Researcher: The target is a peptidase S24/S26A/S26B/S26C domain-containing protein from the Bacteroidota/Chlorobiota group.

Target sequence: MITKLGASDETTIRFFMSAAPCGRAPHMTEDEGTDLNFTAYWVPNPRDSYSVIATGDSMEDARIFAGDMLVIDAGRETIDGNIIVAWLNGELTVKRLQHDAEGRVMLVAENRKYAPMTITEHDDFRVLGIVTSVHRKL

Starting antibody Fv: VH: EVQLVQSGAEVKKPGSSVKVSCKASGGTFRDFVISWVRQAPGQGLEWMGGIILILDTTNYAQKFQGRVTITADESTSTAYMELSSLRSEDTAVYYCARSDFFRILLPSWGQGTLVTVSS VL: NFMLTQPHSVSESPGKTVTISCTRSSGSISLNYVYWYQQRPGSAPTTVIYRASELPSGVPDRFSGSIDSSSNSASLTISGLKTEDEADYYCQSELLSNNRYVFGGGTKLTVL

Computed backbone of the complex, before any changes:
């Protein structure tokens, strides 16, 4: 399902520059934080942005798991290395975009059990946008 | 299959406005991307603007920004293009064309609407 | 954004093969499918190639489309040229992300 993201709102949360250690970390300086408009931070281009829910396990090495919410920007130029959402042969798919040495579009899973897929003229392929962020409720 | 039927030819005076309709039958209108393309006599095809229905997003070619408004009415499966402040250079055939947001299908074209701007 | 550039005119004899180029100025030609339209004098355009290389029903198989990623271009090739192929030809890319069609300037094909 593709969901259009709404216009920006003015709700803010406190953002801290200091990293939260998960193990041993250097001493951090004092950090009082700043107010962050959360929606504007994650969705800087709301006009062309929307969300989808990830399914399957093909992107797990990029830390994208089934059930994650992906924010997608359709207004940005797609280049090699981007993670994209695309329509492919009747299904939505999430893959990393590459071009091979011959200039053919290649879709790469971030999971070694899936082989790269070269797109041919026989495929029904459309890039819907690039993934700009991944969100997971715990 | 998807068919697009446009409103009839119009004769307009300079400085006035024209609103051309494009009614779709078949398919799922919400999935459409509707573009407006014109062709002046002896000239090439020129994209004016379009609307992505599922995103409710419009975009206009810079040349027409401020003069063109594209809208759609989902209840009637009809898209509209309104061009204001008409000049003689706006005399052209105006086409609507449809593609799908999700799939790359053979595009559908309306039959064209001749708009003549003359004194 | 990008432009599509076509030669203004090409000519060739009946029975021969002609190729019309369509070069994209920036970004990859492979990411947005190219369409080709034929327009005869006094008529509306008709699609002869979609999805870079697919033929609509009723289009003769002597029409073909291709992509050359090294030159960042698409090509329309018409073999076994017939006088009825004399027309204007336009390439076009659809940019879903920008909700726009990008048209080439058109190529007049003359069959001599």
């Amino acid at each position: 399902m593709i969901t259009k993201l709404g216009a920006s709102d003015e709700t803010t949360i406190r953002f801290f520059m200091s990293a939260a250690p998960c193990g041993r970390a250097p001493h951090m300086t004092e950090d009082e934080g700043t107010d962050l408009n959360f929606t504007a931070y994650w969705v800087p281009n709301p006009r062309d942005s929307y969300s989808v829910i990830a399914t399957g396990d093909s992107m797990e090495d990029a830390r994208i798991f089934a059930g994650d919410m992906l924010v997608i920007d359709a207004g940005r130029e797609t280049i090699d290395g981007n993670i994209i959402v695309a329509w492919l042969n009747g299904e939505l798919t999430v893959k990393r975009l590459q071009h091979d040495a011959e200039g053919r579009v290649m879709l790469v899973a971030e999971n070694r059990k899936y082989a790269p897929m070269t797109i041919t003229e026989h495929d029904d392929f459309r890039v819907l946008g690039i993934v700009t962020s991944v969100h997971r409720k715990l | 299959e998807v068919q697009l039927v446009q409103s009839g030819a119009e004769v307009k005076k300079p400085g006035s406005s024209v609103k051309v309709s494009c009614k779709a039958s078949g398919g799922t209108f919400r999935d459409f991307v509707i573009s407006w393309v014109r062709q002046a006599p002896g000239q090439g095809l020129e994209w004016m603007g379009g609307i992505i229905l599922i995103l409710d997003t419009t975009n206009y070619a810079q040349k027409f920004q401020g003069r063109v408004t594209i809208t759609a009415d989902e209840s009637t499966s009809t898209a509209y293009m309104e061009l204001s402040s008409l000049r003689s250079e706006d005399t052209a055939v105006y086409y609507c064309a449809r593609s799908d947001f999700f799939r790359i299908l053979l595009p559908s074209w309306g039959q064209g609407t001749l708009v003549t701007v003359s004194s | 954004n990008f432009m599509l550039t076509q030669p203004h005119s090409v000519s060739e004899s009946p029975g021969k093969t002609v190729t019309i180029s369509c070069t994209r100025s920036s970004g990859s030609i492979s990411l947005n499918y190219v369409y080709w339209y034929q327009q005869r004098p006094g008529s509306a355009p008709t699609t002869v190639i979609y999805r870079a290389s697919e033929l609509p029903s009723g289009v003769p198989d002597r029409f073909s489309g291709s992509i050359d990623s090294s030159s960042n271009s698409a090509s329309l090739t018409i073999s076994g040229l017939k006088t009825e192929d004399e027309a204007d030809y336009y390439c076009q890319s659809e940019l879903l992300s920008n909700n726009r069609y990008v048209f080439g300037g058109g190529t007049k094909l003359t069959v001599l």

Modeller: Every structure and effect here is predicted by computation, and no binding is measured.

Researcher: Numbering sequentially along each chain, with H: and L: for heavy and light and no prefix for the target, what comes of tyrosine in place of L:Arg51 and asparagine in place of L:Ser97?

Modeller: The predicted effect is strongly negative, so the start remains the template, our best design so far. L:Arg51 forms a salt bridge with Asp124 and a hydrogen bond to the Asp123 backbone, while L:Ser97 only grazes Asp48, Ala74 and Gly75. The variant has no reliable placement, and neither substitution can be blamed alone.

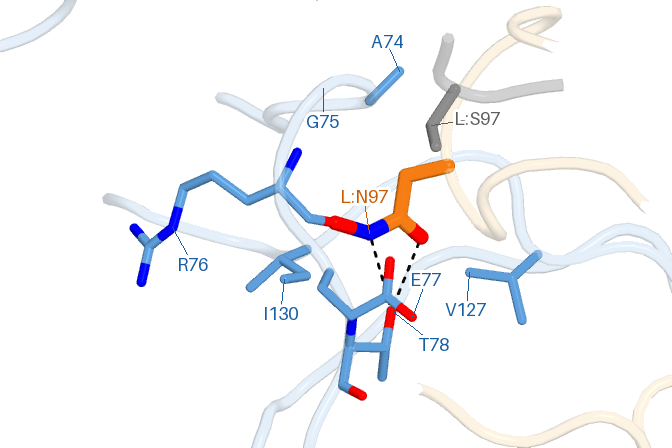
Asparagine (orange) in place of L:Ser97 (gray), with target residues including Ala74, Gly75 and Val127 in blue. Throughout, dashed lines are the polar contacts of just the one model drawn; the description keeps to bonds found in a majority of the models.

Researcher: What about leucine in place of H:Ile104 and aspartate in place of L:Glu94?

Modeller: That scores far below the template. Both original residues meet Arg126, the isoleucine by packing and the glutamate through a salt bridge. Aspartate keeps the charge but may be too short to reach, though the variant's geometry is too uncertain to tell.

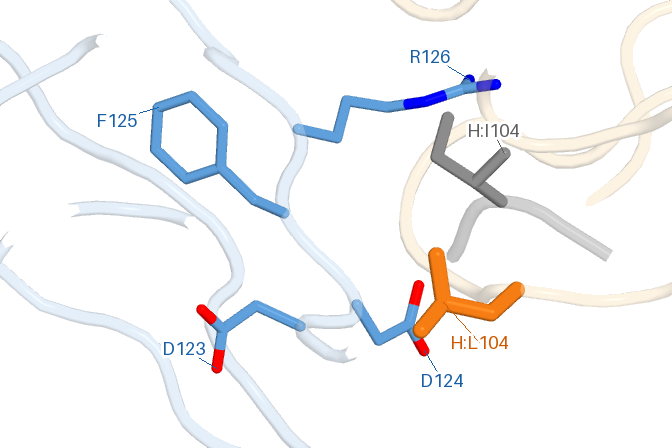
Leucine in place of H:Ile104, overlaid on the template's pose near Asp124 and Arg126.

Researcher: And tyrosine in place of L:Leu31, with proline in place of L:Tyr33?

Modeller: It scores about level, so the template stays. L:Tyr31 keeps the packing against Thr78 and Leu97, extends it to His99 and Val105, and hydrogen-bonds to Asp80 and His99. Proline gives up the Asp123 backbone bond and the Phe125 contact. Gains and losses may cancel.

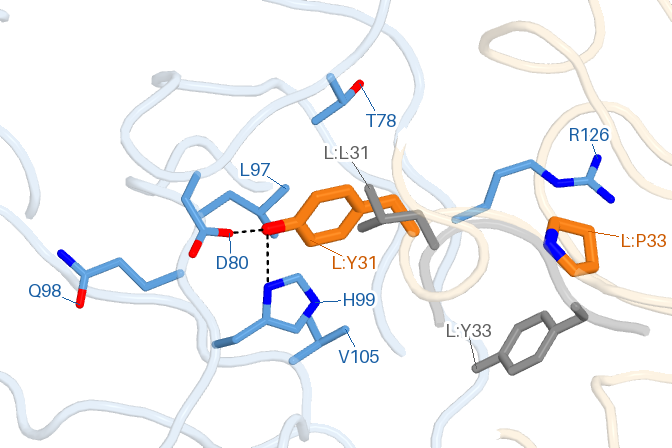
Tyrosine in place of L:Leu31 and proline in place of L:Tyr33, with Asp80, Leu97, His99 and Arg126.

Researcher: The next step puts threonine in place of both L:Ser30 and L:Ser97.

Modeller: The calculation disfavors it. L:Ser30 lies lightly against Gly103 and Val105, and L:Ser97 is similarly peripheral. Threonine adds a methyl group, but such faint contacts do not explain the loss, and no dependable complex emerges.

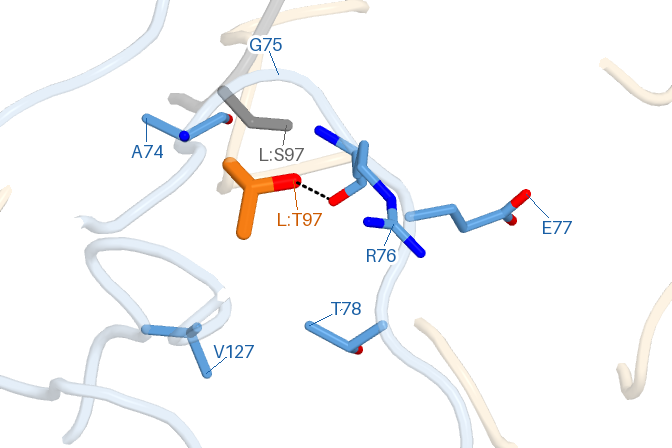
Threonine in place of L:Ser97, near Ala74, Gly75 and Val127.

Researcher: How about tryptophan in place of H:Arg103 and tyrosine in place of H:Ile104?

Modeller: That is expected to be a weaker binder. Tryptophan cannot keep the arginine's salt bridge to Asp124, and tyrosine puts a large ring where isoleucine rests on Arg126. Lost charge or crowding could be responsible, but the new arrangement is unresolved.

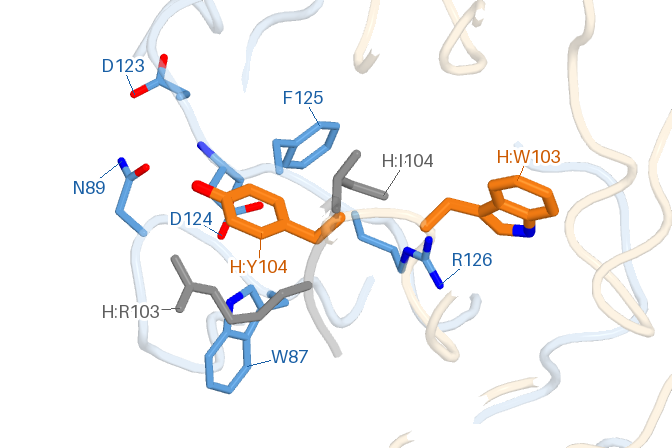
Tryptophan in place of H:Arg103 and tyrosine in place of H:Ile104, overlaid on the template's pose near Trp87, Asp124 and Arg126.

Researcher: Aspartate in place of H:Leu55, with asparagine in place of L:Leu31?

Modeller: The calculation strongly disfavors the pair. H:Leu55 sits against Tyr50, and L:Leu31 against Thr78 and Leu97. The variant cannot be placed with confidence, but short polar side chains plausibly cover these surfaces poorly and cost more to remove from water.

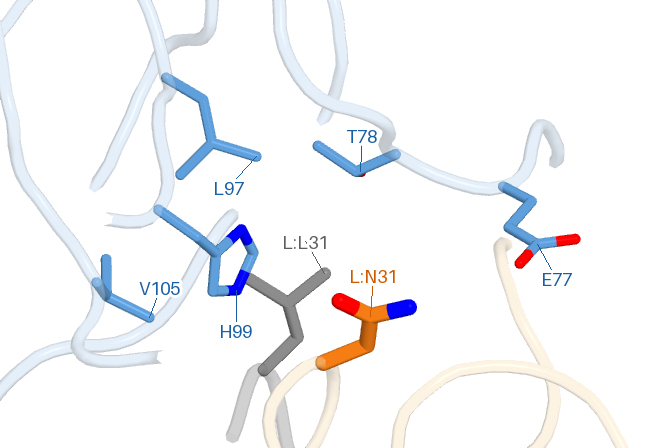
Asparagine in place of L:Leu31, overlaid on the template's pose near Thr78 and Leu97.

Researcher: What happens with proline in place of H:Asn59 and asparagine in place of L:Tyr33?

Modeller: The predicted effect is neutral, and neither is kept. Either residue at H:59 only brushes Arg47. L:Asn33 loses the tyrosine's Asp123 bond and most of its Phe125 contact. New contacts elsewhere, including a salt bridge from L:Arg24 to Glu77, may compensate.

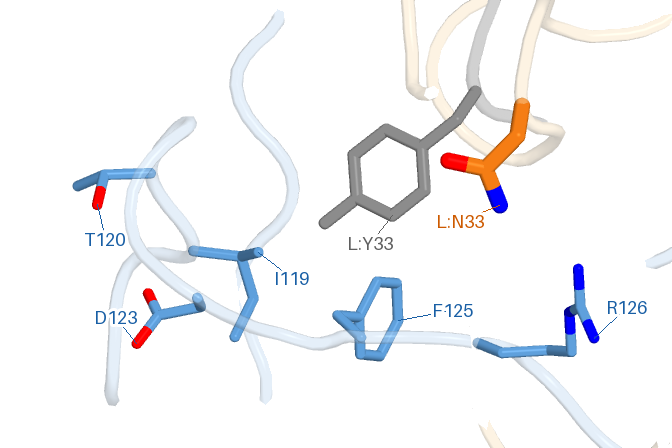
Asparagine in place of L:Tyr33, with Asp123, Phe125 and Arg126.

Researcher: And tryptophan in place of H:Leu55, with arginine in place of L:Leu96?

Modeller: It scores below the template. L:Leu96 lies against Arg126, so arginine there could bring like charges together, while tryptophan may be too bulky beside Tyr50. Without a trustworthy pose, both remain inferences.

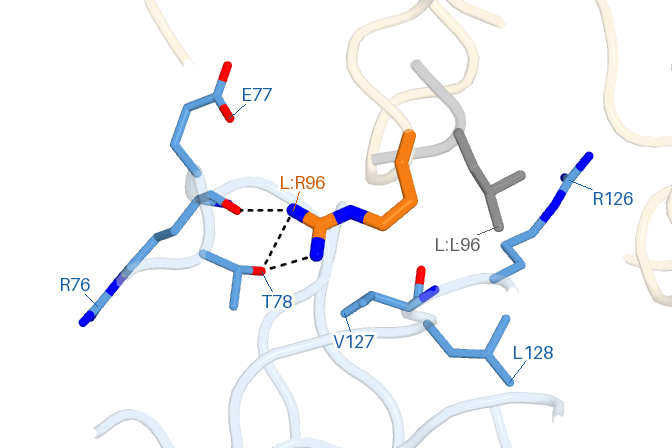
Arginine in place of L:Leu96, near Arg76, Arg126 and Leu128.

Researcher: Next is glutamine in place of H:Thr58 and phenylalanine in place of L:Leu96.

Modeller: The predicted effect is positive, and this becomes the template. Phenylalanine keeps the Arg126 contact and reaches the hydrophobic Leu128, although H:Phe101 loses its packing with Ile2. Neither residue at H:58 contacts the target steadily, but the step does not separate the two substitutions.

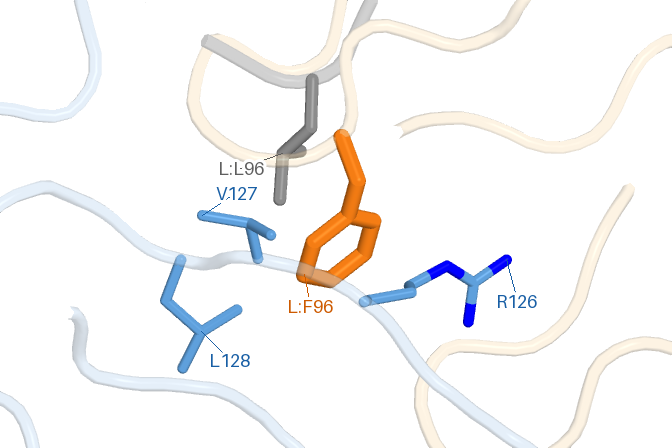
Phenylalanine in place of L:Leu96, beside Arg126, Val127 and Leu128.

Researcher: What about threonine in place of L:Ser30 and glutamate in place of L:Tyr33?

Modeller: A much weaker binder is expected. In this template L:Ser30 hydrogen-bonds to the Gly103 backbone, and L:Tyr33 to the backbones of Thr120 and Asp123. The variant's placement is uncertain, but glutamate might be repelled by the acidic stretch of Glu121, Asp123 and Asp124.

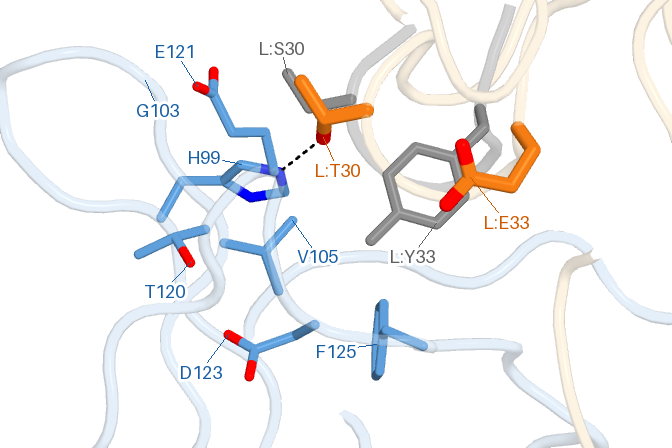
Threonine in place of L:Ser30 and glutamate in place of L:Tyr33, with Gly103, Thr120, Glu121 and Asp123.

Researcher: And threonine in place of L:Ser30 with proline in place of L:Tyr33?

Modeller: That scores about the same as the template, which stays. Both positions lose their hydrogen bonds, while H:Phe101 regains Ile2. Only L:33 differs from the previous variant, so proline is favored over glutamate there, and losing the tyrosine cannot alone explain that earlier drop.

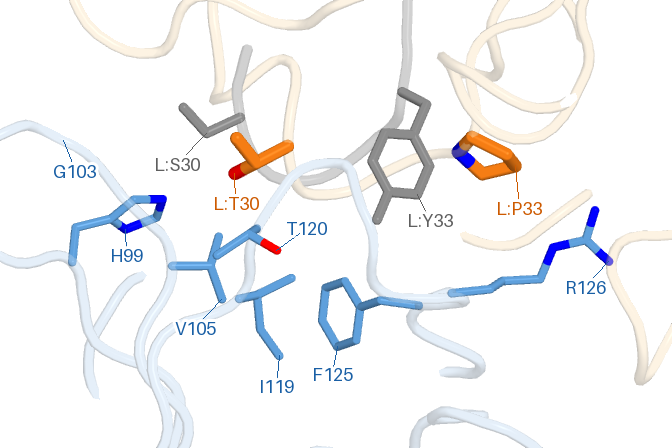
Threonine in place of L:Ser30 and proline in place of L:Tyr33, with His99, Gly103, Phe125 and Arg126.

Researcher: Valine in place of L:Tyr33, with tyrosine in place of L:Arg51?

Modeller: The predicted effect is large and negative. The arginine pairs with Asp124 and bonds to the Glu121 and Asp123 backbones, and valine cannot make L:Tyr33's hydrogen bonds. No convincing complex is predicted. Both variants carrying L:Tyr51 fare badly, suggesting the ring suits this acidic loop poorly, though it never appears alone.

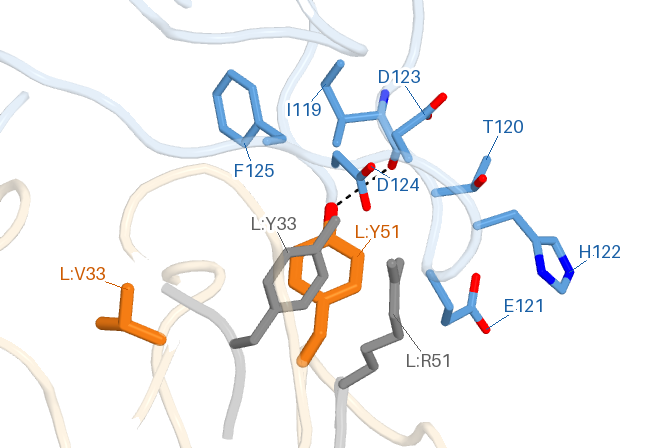
Valine in place of L:Tyr33 and tyrosine in place of L:Arg51, near Glu121, Asp123 and Asp124.

Researcher: The next step has proline in place of H:Ile104 and asparagine in place of L:Phe96.

Modeller: The calculation favors it, and both enter the template. Proline, lacking an amide hydrogen, loses the backbone bond to Asp124 and touches Asp124 and Arg126 only lightly. Asparagine trades packing with Arg126 and Leu128 for Ala74 and Gly129, and hydrogen-bonds to Thr78 and the Ala74 and Arg76 backbones. L:Leu31 also gains a backbone bond with Val127. The pair may let the light chain seat more closely.

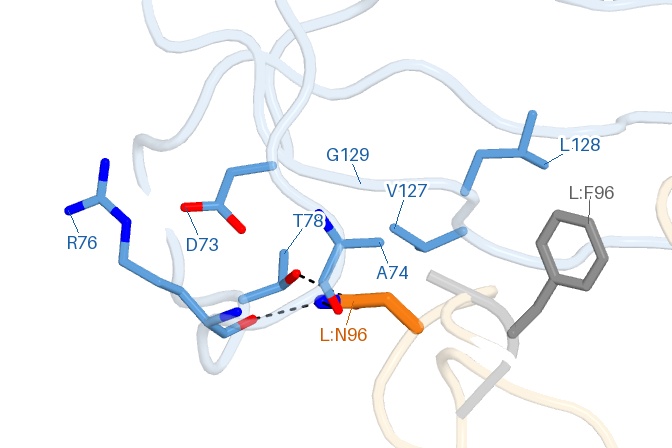
Asparagine in place of L:Phe96, with the old binder overlaid on the new pose near Ala74, Arg76 and Thr78.

Researcher: What about leucine in place of H:Phe102 and proline in place of L:Tyr33?

Modeller: This scores above the template and replaces it. Leucine keeps the contacts with Ile2 and Trp87 and its backbone bond to Arg126, and adds Leu128, perhaps fitting that hydrophobic patch better than a flat ring. Proline still rests on Arg126 but drops the tyrosine's bond to Asp124. Elsewhere, the backbones of H:Asp56, H:Gln58 and H:Asp100 gain bonds to Lys4, Arg47 and Arg126, respectively. The credit belongs to the pair.

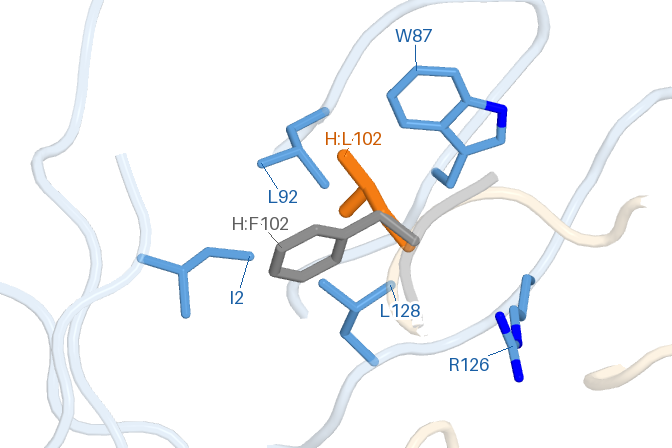
Leucine in place of H:Phe102, with Ile2, Trp87, Arg126 and Leu128.

Researcher: And leucine in place of both H:Asp56 and L:Arg51?

Modeller: Predicted binding is about unchanged, so the template stands. The backbone bond to Lys4 and the salt bridge to Asp124 both give way to glancing contacts. That bridge therefore seems dispensable in this template.

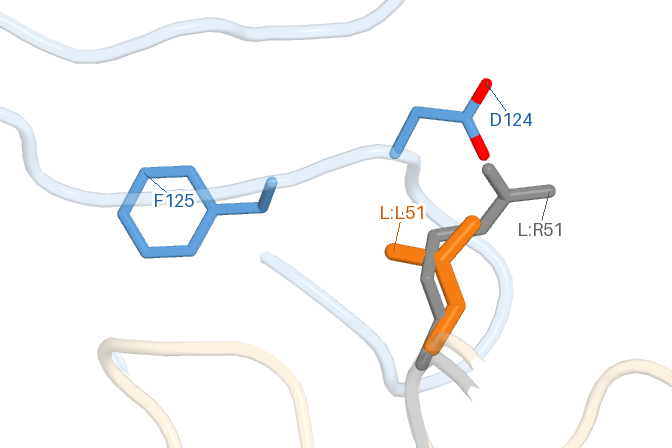
Leucine in place of L:Arg51, beside Asp124 and Phe125.

Researcher: Methionine in place of L:Glu94, with threonine in place of L:Ser97?

Modeller: The predicted effect is negative. Uncharged methionine loses the salt bridge to Arg126. Threonine keeps Leu128 but loses the serine's Arg126 packing and backbone bond with Val127. The H:Leu102 and H:Arg103 backbones also release Arg126, so a looser hold on that arginine is a plausible cause.

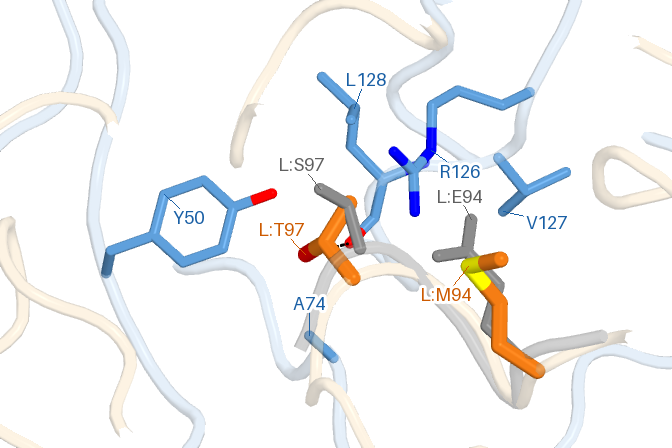
Methionine in place of L:Glu94 and threonine in place of L:Ser97, with Arg126, Val127 and Leu128.

Researcher: What comes of phenylalanine in place of H:Leu55 and glutamate in place of L:Leu95?

Modeller: The calculation neither favors nor disfavors them, and the template stays. Phenylalanine covers Lys4 and Tyr50 as leucine does. Glutamate keeps contact with Glu77 but loses Gly75 and Arg76. Other contacts shift both ways, with H:Phe101 gaining Leu128 and some heavy-chain backbone bonds disappearing.

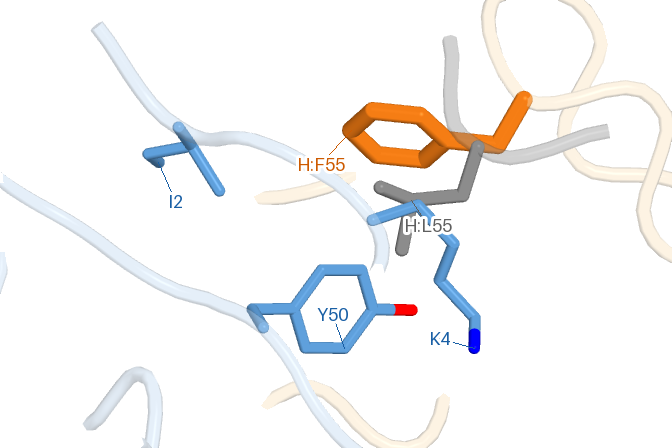
Phenylalanine in place of H:Leu55, near Ile2, Lys4 and Tyr50.

Researcher: Which design is best overall?

Modeller: The template carrying H:Gln58, H:Leu102, H:Pro104, L:Pro33 and L:Asn96 scores far above the start, with a confidently predicted interface.

Its sequence: VH: EVQLVQSGAEVKKPGSSVKVSCKASGGTFRDFVISWVRQAPGQGLEWMGGIILILDTQNYAQKFQGRVTITADESTSTAYMELSSLRSEDTAVYYCARSDFLRPLLPSWGQGTLVTVSS VL: NFMLTQPHSVSESPGKTVTISCTRSSGSISLNPVYWYQQRPGSAPTTVIYRASELPSGVPDRFSGSIDSSSNSASLTISGLKTEDEADYYCQSELNSNNRYVFGGGTKLTVL

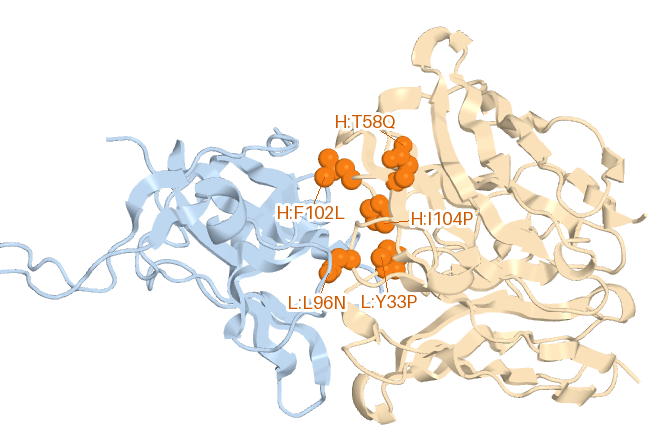
The whole final complex, with the target pale blue, the binder pale orange and side chains that differ from the start as orange spheres.

Researcher: What does this target want from a binder?

Modeller: The predictions favor surrounding Arg126, with glutamate at L:94 for its charge and the backbone from H:Asp100 to H:Arg103 for hydrogen bonds. They favor hydrophobic side chains nearby: H:Phe101 and H:Leu102 over Ile2, Tyr50, Trp87 and Leu128, leucine or phenylalanine at H:55 against Tyr50, and leucine or tyrosine at L:31 against Leu97. Small polar residues suit the target's exposed backbone, with L:Asn96 at Ala74 and Arg76, and L:Ser97 alongside Val127. Proline fits at H:104 and L:33.

Because the substitutions come in pairs, the warnings are tentative. The predictions favor keeping L:Glu94 and L:Ser97 unchanged, and avoiding tyrosine at L:51, glutamate at L:33, arginine at L:96, large aromatics together at H:103 and H:104, and short polar residues at H:55 and L:31.